The target is subunit I of the chloroplast NAD(P)H-quinone oxidoreductase, or one domain of it, a protein that carries iron-sulfur clusters. The binder is a nanobody, a single antibody domain that makes contact mainly through three loops, CDR1, CDR2 and CDR3. Both chains are numbered sequentially from their first residue, not by an antibody scheme.

Target sequence: MPITICWALSAQALKILREPINLALFRRPLGRVYVIPERCKECGFCWSFCPMDVLERSDEFNPNGYRYPKVKSGKENDCVNCKMCSLICPELAIYTVEVS

Starting nanobody: QVQLVESGGGLAQAGGSLRLSCAASGRGISTHAMAWFRQPPGKEREFVAAGNSKSGITYYADSVKGRFTISRDNAKNTVYLQMNSLKPEDTAVYYCAALILDYDYYYPYYIYWGQGTQVTVSS

Nothing here is measured: the structures are modelled, and each verdict on binding is a prediction computed from the modelled interface.

In the starting design, the nanobody's CDR1 and CDR2 gather around the target's Phe49. His32 and Asn52 each hydrogen-bond through their side chains to the target's backbone, at Phe49 and Ser48, while Ala33 and Ala50 lie against the Phe49 ring. Tyr59 touches Phe45, Ser48 and Phe49. CDR3 reaches two other areas: Leu99, Tyr109 and Ile111 meet the stretch around Pro51 and Met84, and Tyr106, Tyr107 and Pro108 meet the loop around Arg28 and nearby Val80. Framework residues Phe37, Phe47 and Trp113 add greasy contacts with Phe45, Leu87 and Ile88.

Each step below tries its edits on the incumbent, the best design so far.

## Step 1: Y106H/Y107P

What happens when two neighboring tyrosines in CDR3 become histidine and proline? The pair is predicted to destabilize the complex, so the starting design remains the incumbent. There, Tyr106 lies along the target from Leu23 to Arg28 and hydrogen-bonds to its backbone, while Tyr107 touches Pro29. The variant has no reliable placement, so its new contacts can't be read. A likely reason is that both replacements are smaller than tyrosine and give up contact area.

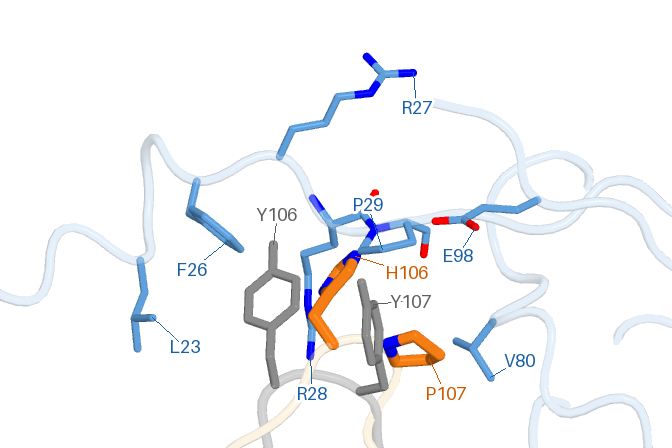
Close-up of Y106H/Y107P laid onto the earlier design's pose, with the old side chains gray, the new ones orange and target residues including Arg27, Arg28 and Pro29 blue. These views use one predicted model apiece and draw its polar contacts as dashes; the text follows the consensus of the predictions, so the two can differ.

## Step 2: Y59F/Y110S

Can CDR2 do without the hydroxyl of Tyr59, if Tyr110 in CDR3 is cut to serine as well? Together the edits are predicted to stabilize the complex, and the variant becomes the incumbent. Phe59 keeps the contacts with the target's Phe45, Ser48 and Phe49 and loses only the hydrogen bond to Ser48. Residue 110 has no steady contact before or after. Perhaps a less polar ring suits these two phenylalanines better, though the edits are not separated.

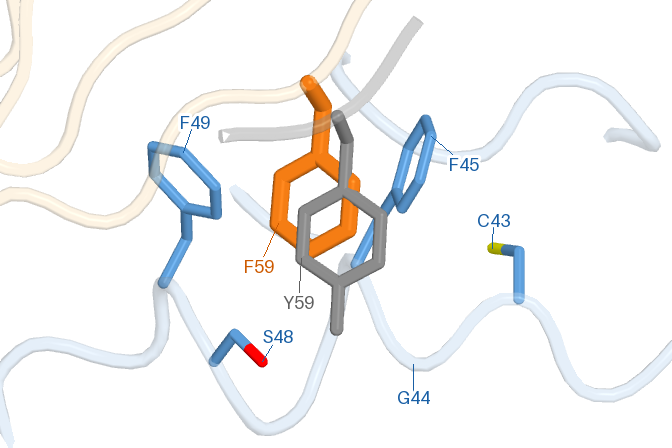
Close-up of Y59F beside the target's Phe45, Ser48 and Phe49.

## Step 3: L99N/L101Y

Two leucines in CDR3 turn polar: does asparagine at 99 with tyrosine at 101 help or hurt? This pair, too, is predicted to stabilize the complex, and it is carried forward. The contacts don't explain why. Leu99 touches the target's Pro51, Cys82 and Met84, whereas Asn99 keeps only Met84, and residue 101 has no steady contact either way. The binder also shifts, and His32 trades its hydrogen bond to the backbone of Phe49 for contact with that residue's side of the surface.

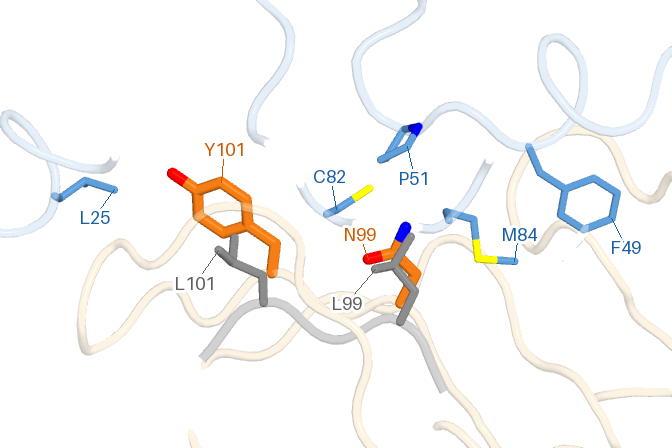
Close-up of L99N/L101Y near the target's Pro51, Cys82 and Met84.

## Step 4: F59Y/I111V

Suppose the hydroxyl returns at position 59 while Ile111, in CDR3, loses one carbon to become valine. Does the complex hold? It is predicted to be destabilized, and the incumbent stays. In a shifted pose, Tyr59 keeps the target's Phe45 but loses Ser48 and Phe49, and Val111 keeps Met84 and Leu87 but loses Lys83. Valine's smaller side chain may account for part of this, but the edits share the result.

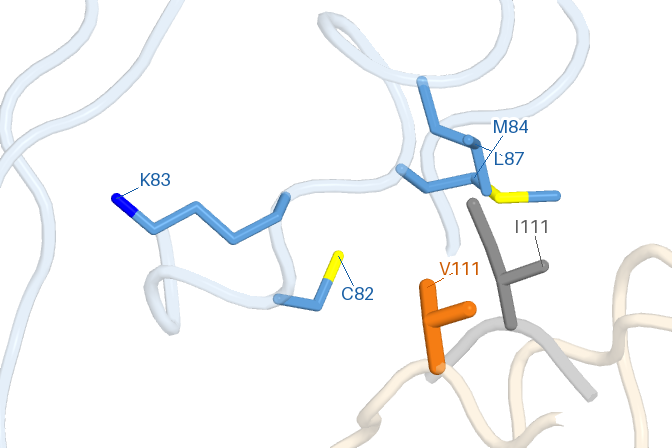
Close-up of I111V beside the target's Lys83, Met84 and Leu87.

## Step 5: A50E/F59Y

What if CDR2 receives a negative charge, with glutamate replacing Ala50, alongside tyrosine at 59? The pair is predicted to destabilize the complex strongly, and the incumbent is kept. Ala50 lies against the target's Phe49, and Phe59 spans Phe45, Ser48 and Phe49. The model finds no dependable placement for the variant. A charged side chain probably sits poorly against a phenylalanine, though Tyr59 may add to the loss.

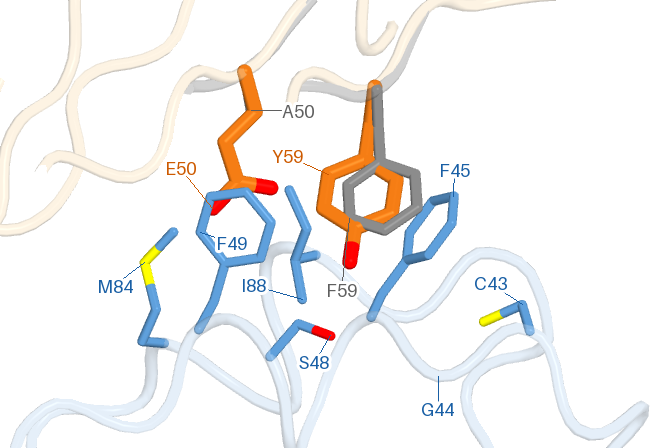
Close-up of A50E/F59Y laid onto the earlier design's pose, near the target's Phe45, Ser48 and Phe49.

## Step 6: H32V/Y106I

Would greasier, non-aromatic side chains serve at His32 in CDR1 and Tyr106 in CDR3? Far from it, by the prediction: the edits strongly destabilize the complex, and the incumbent stands. His32 touches the target's Phe49 and Pro51. Tyr106, since the shift in step 3, has no steady contact to lose. The variant's own pose is too uncertain to read, but losing the histidine ring is a plausible cause.

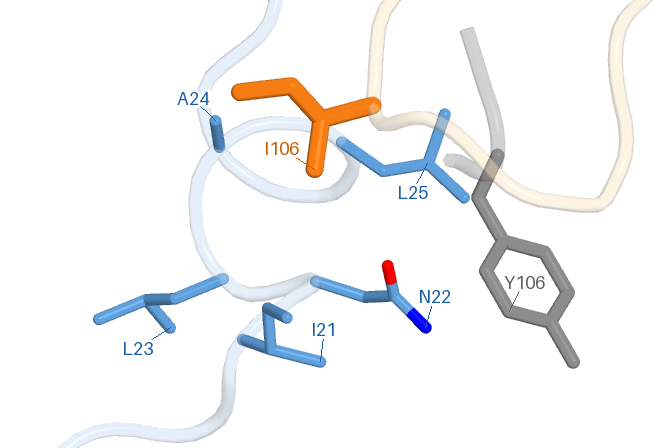
Close-up of Y106I laid onto the earlier design's pose, near the target's Leu23, Ala24 and Leu25.

## Step 7: G51I/Y105F

Is there room to add bulk at Gly51 in CDR2, while Tyr105 in CDR3 sheds its hydroxyl? The variant is predicted to destabilize the complex, so nothing is carried forward. The contacts give no clear reason. Residue 51 only grazes the target's Phe49 before and after, and residue 105 has no steady contact. As the pose shifts, His32 gains a hydrogen bond to the backbone of Phe49 and touches Cys50, while Ile111 loses Lys83.

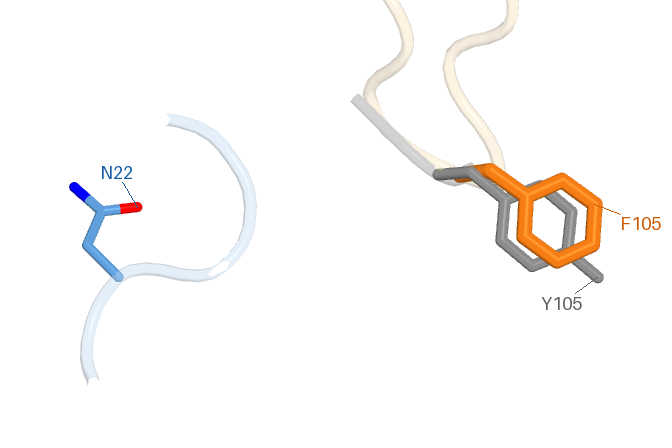
Close-up of Y105F near the target's Asn22.

## Step 8: N52L/N99R

How much depends on the two asparagines, Asn52 in CDR2 and Asn99 in CDR3, if they become leucine and arginine? A great deal, it seems: the complex is predicted to be strongly destabilized, and the incumbent remains. Asn52 hydrogen-bonds to the backbone of the target's Ser48 and touches Phe49; Asn99 touches Met84. No trustworthy pose exists for the variant. Leucine's side chain cannot hydrogen-bond, which may be costly, but the larger, charged Arg99 could be as much to blame.

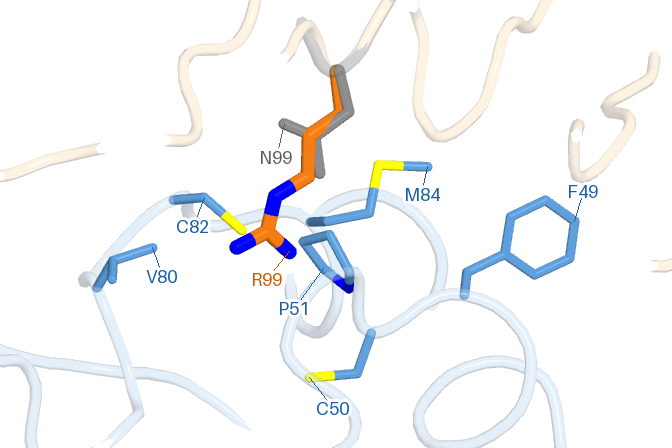
Close-up of N99R laid onto the earlier design's pose, near the target's Pro51, Cys82 and Met84.

## Step 9: F59W/Y106A

If an aromatic ring suits position 59, does a larger one suit it better? Here tryptophan replaces Phe59 as Tyr106 is trimmed to alanine. The pair is predicted to destabilize the complex by a wide margin, leaving the incumbent in place. Phe59 touches the target's Phe45, Ser48 and Phe49, while Tyr106 has no steady partner. With no reliable pose to compare, the likeliest reading is that tryptophan is too big for this spot.

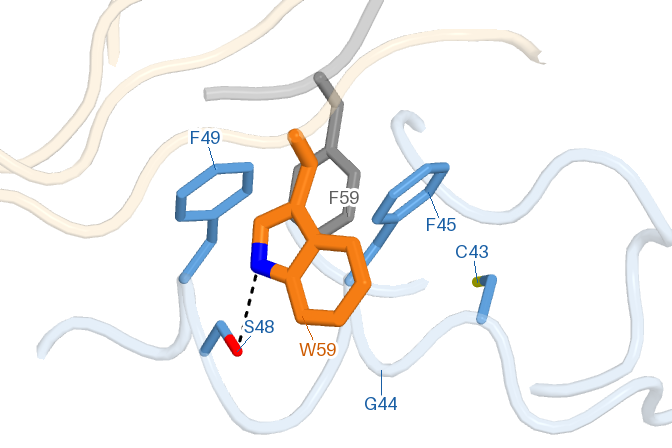
Close-up of F59W near the target's Phe45, Ser48 and Phe49.

## Step 10: N52D/Y109F

Aspartate is close to asparagine in size, and phenylalanine is tyrosine without its hydroxyl. Are such small changes at Asn52 and Tyr109 tolerated? Not in the prediction, which has them strongly destabilize the complex; the incumbent is unchanged. Asn52 holds the backbone of the target's Ser48 and touches Phe49, and Tyr109, in CDR3, touches Pro51 and Met52. The variant's placement is unclear. The negative charge of aspartate is one plausible cause, but the lost hydroxyl can't be ruled out.

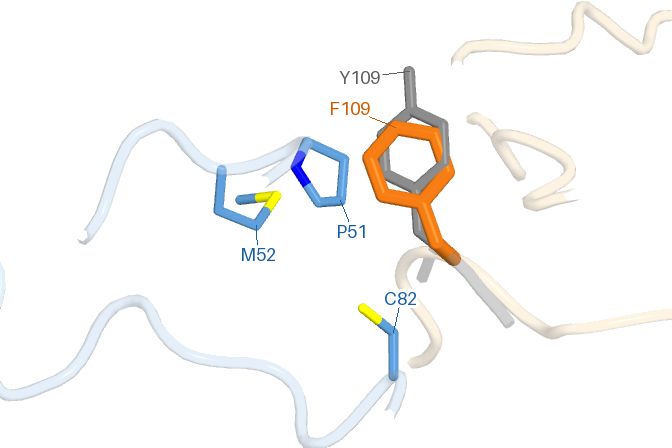
Close-up of Y109F laid onto the earlier design's pose, near the target's Pro51 and Met52.

## Step 11: H32V/A50Y

Can a big aromatic residue at position 50 make up for valine at position 32? The prediction says no: the complex is strongly destabilized, and the incumbent holds. Both original residues, His32 and Ala50, touch the target's Phe49, and His32 also reaches Pro51. Again the variant settles into no dependable pose. Tyrosine is much larger than alanine and may crowd this surface, while valine at 32 has now fared badly beside two different partners.

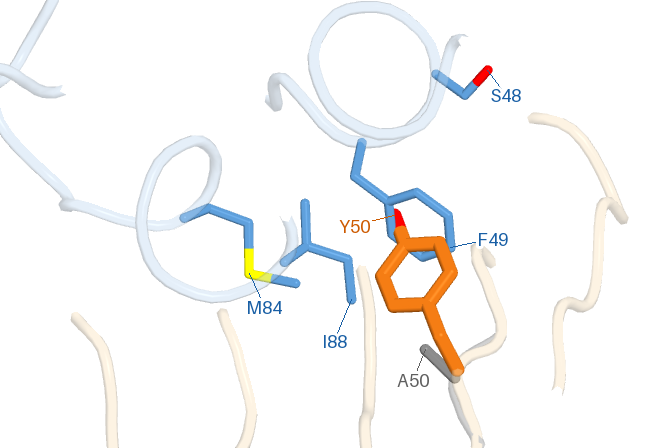
Close-up of A50Y laid onto the earlier design's pose, near the target's Ser48, Phe49 and Met84.

## Step 12: F59Y/I111Y

Valine at 111 is smaller than isoleucine; what about something larger? Tyrosine goes in there, and at 59 as well. These edits are predicted to destabilize the complex severely, and the incumbent stays as it is. Ile111 touches the target's Lys83, Met84 and Leu87, and Phe59 touches Phe45, Ser48 and Phe49. The model places the variant without confidence. Tyrosine's extra size and polarity may not suit the greasy contacts at 111, though Tyr59 shares in the outcome.

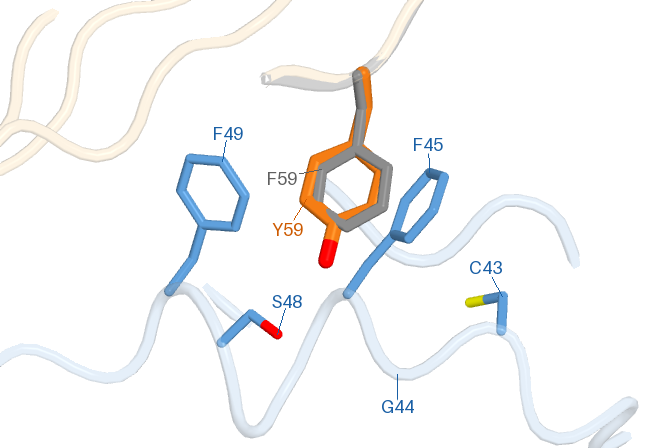
Close-up of F59Y laid onto the earlier design's pose, near the target's Phe45, Ser48 and Phe49.

## Step 13: H32E/A33F

Could a new aromatic ring at position 33 in CDR1 offset a glutamate at 32? The pair is predicted to destabilize the complex, and the incumbent is retained. Phe33 touches the target's Phe49 and Met84, just as Ala33 does. Glu32, however, loses the contacts His32 makes with Phe49 and Pro51. In this shifted pose, the charged, non-aromatic side chain seems the weaker match for that greasy patch.

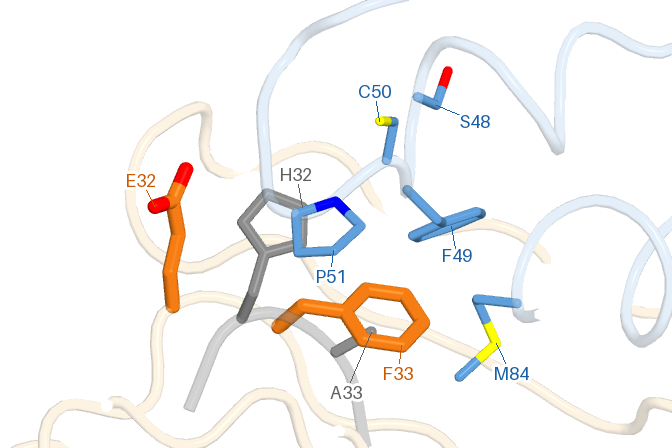
Close-up of H32E/A33F near the target's Phe49, Pro51 and Met84.

## Step 14: I57V/I111G

What remains if Ile111 is stripped to glycine, with Ile57 in CDR2 shortened to valine? Little, apparently: the edits are predicted to destabilize the complex strongly, and the incumbent is kept. Ile57 merely brushes the target's Phe49, whereas Ile111 touches Lys83, Met84 and Leu87. The variant has no clear pose. Glycine has no side chain to make those contacts, which probably matters more than the small trim at 57.

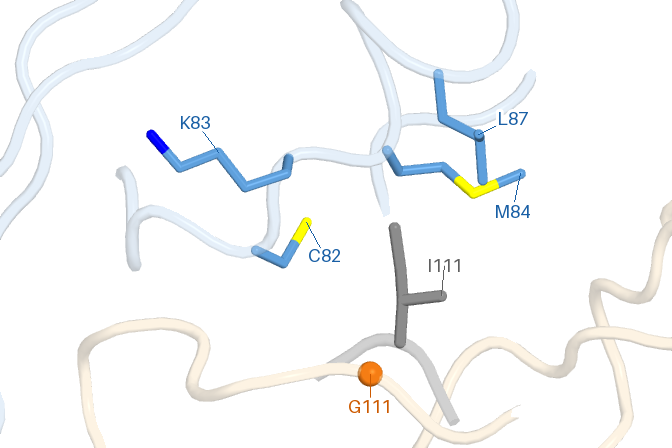
Close-up of I111G laid onto the earlier design's pose, near the target's Lys83, Met84 and Leu87.

## Step 15: H32R/S110N

Does a long, positively charged side chain work at position 32, with asparagine replacing Ser110 in CDR3? The combination is predicted to be strongly destabilizing to the complex, so the incumbent stays. His32 touches the target's Phe49 and Pro51; Ser110 has only marginal contact with Arg28 and Cys82. The variant can't be placed with confidence. Arginine's charge and length may be a poor exchange for the histidine ring.

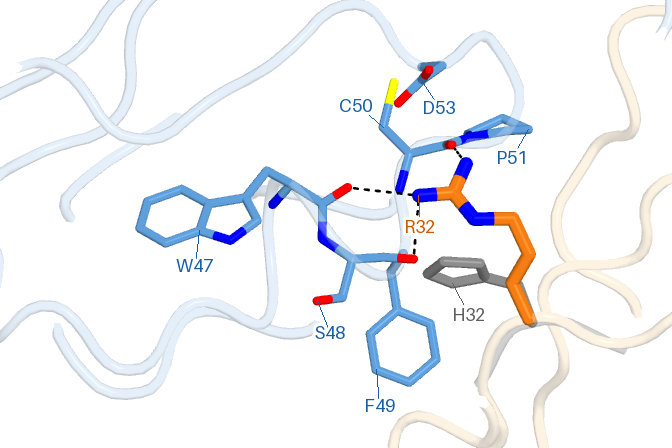
Close-up of H32R near the target's Phe49, Cys50 and Pro51.

## Step 16: G51E/Y107K

Now both edits bring charge: glutamate at Gly51 and lysine at Tyr107. How does the interface take it? Badly, with the complex predicted to be strongly destabilized and the incumbent untouched. Gly51 just skims the target's Phe49, while Tyr107 touches Arg28. No solid pose emerges for the variant. Lysine and Arg28 are both positive and should repel each other, though Glu51 may do harm too.

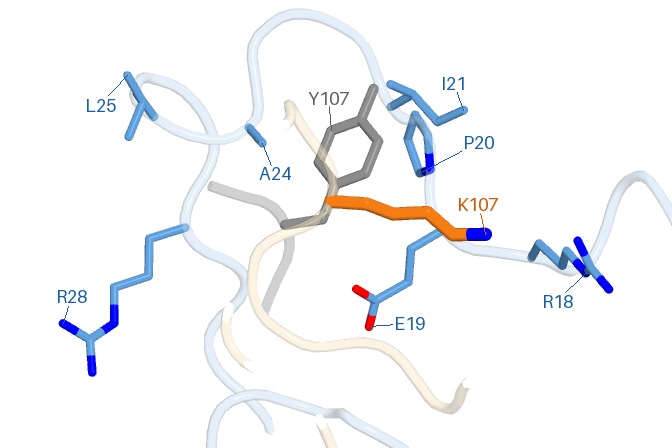
Close-up of Y107K near the target's Ala24, Leu25 and Arg28.

## Step 17: Y107V/P108W

What if CDR3 gives up its tyrosine at 107 for valine and takes a tryptophan in place of Pro108? The pair is predicted to stabilize the complex strongly, and it becomes the incumbent. Val107 loses the contact with the target's Arg28. Trp108 keeps Pro108's contacts with Arg28 and Val80, adds Pro29 and Met52, and hydrogen-bonds to the backbone of Ala24. The large aromatic side chain is the likely source of the gain, since the new contacts are its own, but the edits are not tested apart.

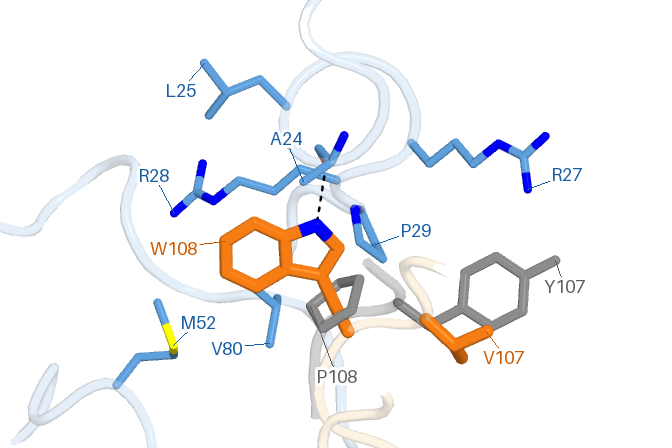
Close-up of Y107V/P108W near the target's Ala24, Arg28, Pro29, Met52 and Val80.

## Step 18: Y109R/I111E

With Trp108 in place, can its CDR3 neighbors carry opposite charges, arginine at 109 and glutamate at 111? The edits are predicted to destabilize the complex strongly, and the incumbent stands. Tyr109 touches the target's Pro51 and Met52, and Ile111 touches Met84 and Leu87. The variant's pose is not dependable. Charged groups probably suit these mostly nonpolar partners poorly.

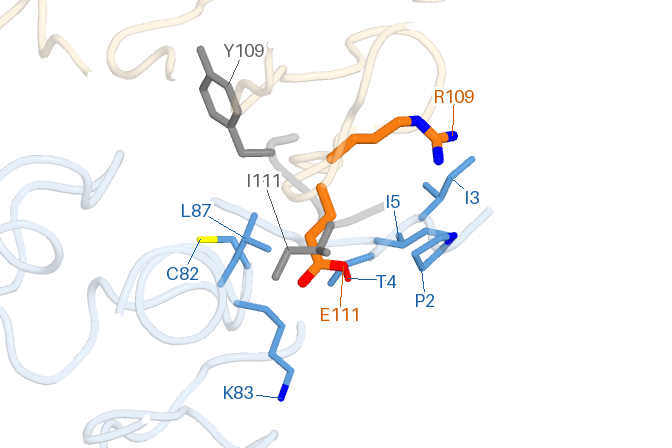
Close-up of Y109R/I111E near the target's Ile3, Lys83 and Leu87.

## Step 19: H32Y/N52S

Would tyrosine at 32 and the shorter serine at 52 keep the best of both loops? They are predicted to destabilize the complex, and the incumbent is not replaced. Tyr32 actually gains: it keeps the target's Phe49 and Pro51, adds Cys50 and hydrogen-bonds to that residue's backbone. Ser52 still touches Phe49 but loses the hydrogen bond to the backbone of Ser48. That loss may outweigh the gains at 32.

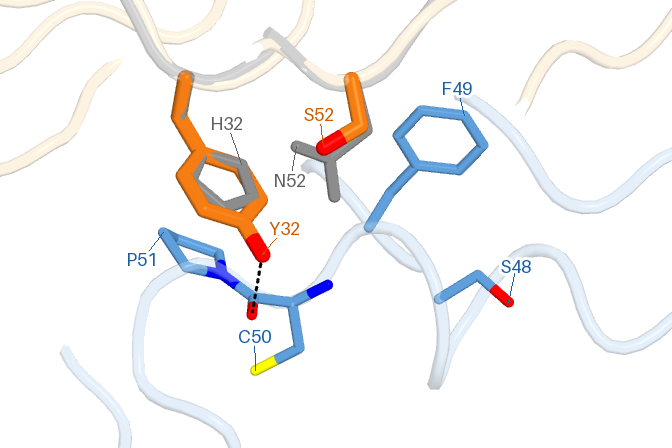
Close-up of H32Y/N52S, with the old binder laid onto the new pose, near the target's Ser48, Phe49, Cys50 and Pro51.

## The final design

The best design overall is the one from step 17. It carries Y59F, L99N, L101Y, Y107V, P108W and Y110S, and is predicted to be far more stable in complex with the target than the starting nanobody.

Final nanobody: QVQLVESGGGLAQAGGSLRLSCAASGRGISTHAMAWFRQPPGKEREFVAAGNSKSGITFYADSVKGRFTISRDNAKNTVYLQMNSLKPEDTAVYYCAANIYDYDYYVWYSIYWGQGTQVTVSS

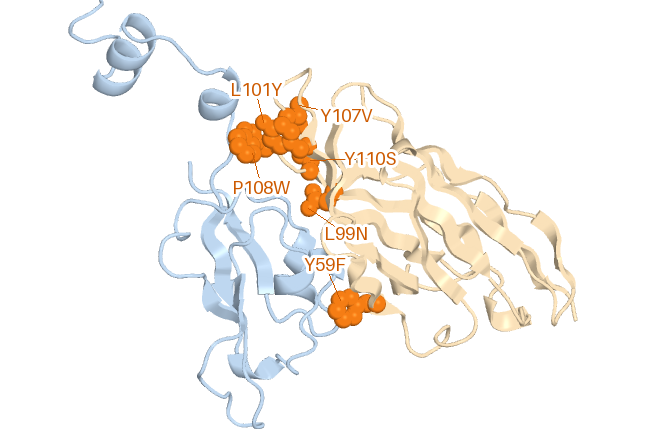
The whole final complex, with the target pale blue, the binder pale orange and the side chains that differ from the start shown as orange spheres.

## What this target wants from a binder

The predictions favor a snug, mostly nonpolar fit around the target's Phe49, with a few well-placed polar groups. At position 59, phenylalanine is the preferred ring; tyrosine and tryptophan both appear in losing steps, always with another edit. Position 50 favors a small residue, since glutamate and tyrosine there both come with large losses. Position 32 favors histidine: valine, arginine, glutamate and tyrosine all accompany losses, even though tyrosine gains contacts. Position 52 favors asparagine, which can hydrogen-bond to the backbone of Ser48; leucine, aspartate and serine all fare worse in their pairs.

In CDR3, position 111 favors isoleucine against Met84 and Leu87, with smaller, larger and charged replacements all in losing steps. Tyrosine at 109 is best left alone on present evidence. Position 108 favors tryptophan, which reaches Arg28, Pro29, Met52, Val80 and the backbone of Ala24 and accompanies the largest predicted gain. Asparagine at 99 belongs to a winning pair, for reasons the contacts leave open.

The predictions advise against charge beside Phe49 or Met84, against added positive charge near Arg28, and against extra bulk at position 50. Because every step changes two residues at once, these are leanings, and testing the edits singly would sharpen them.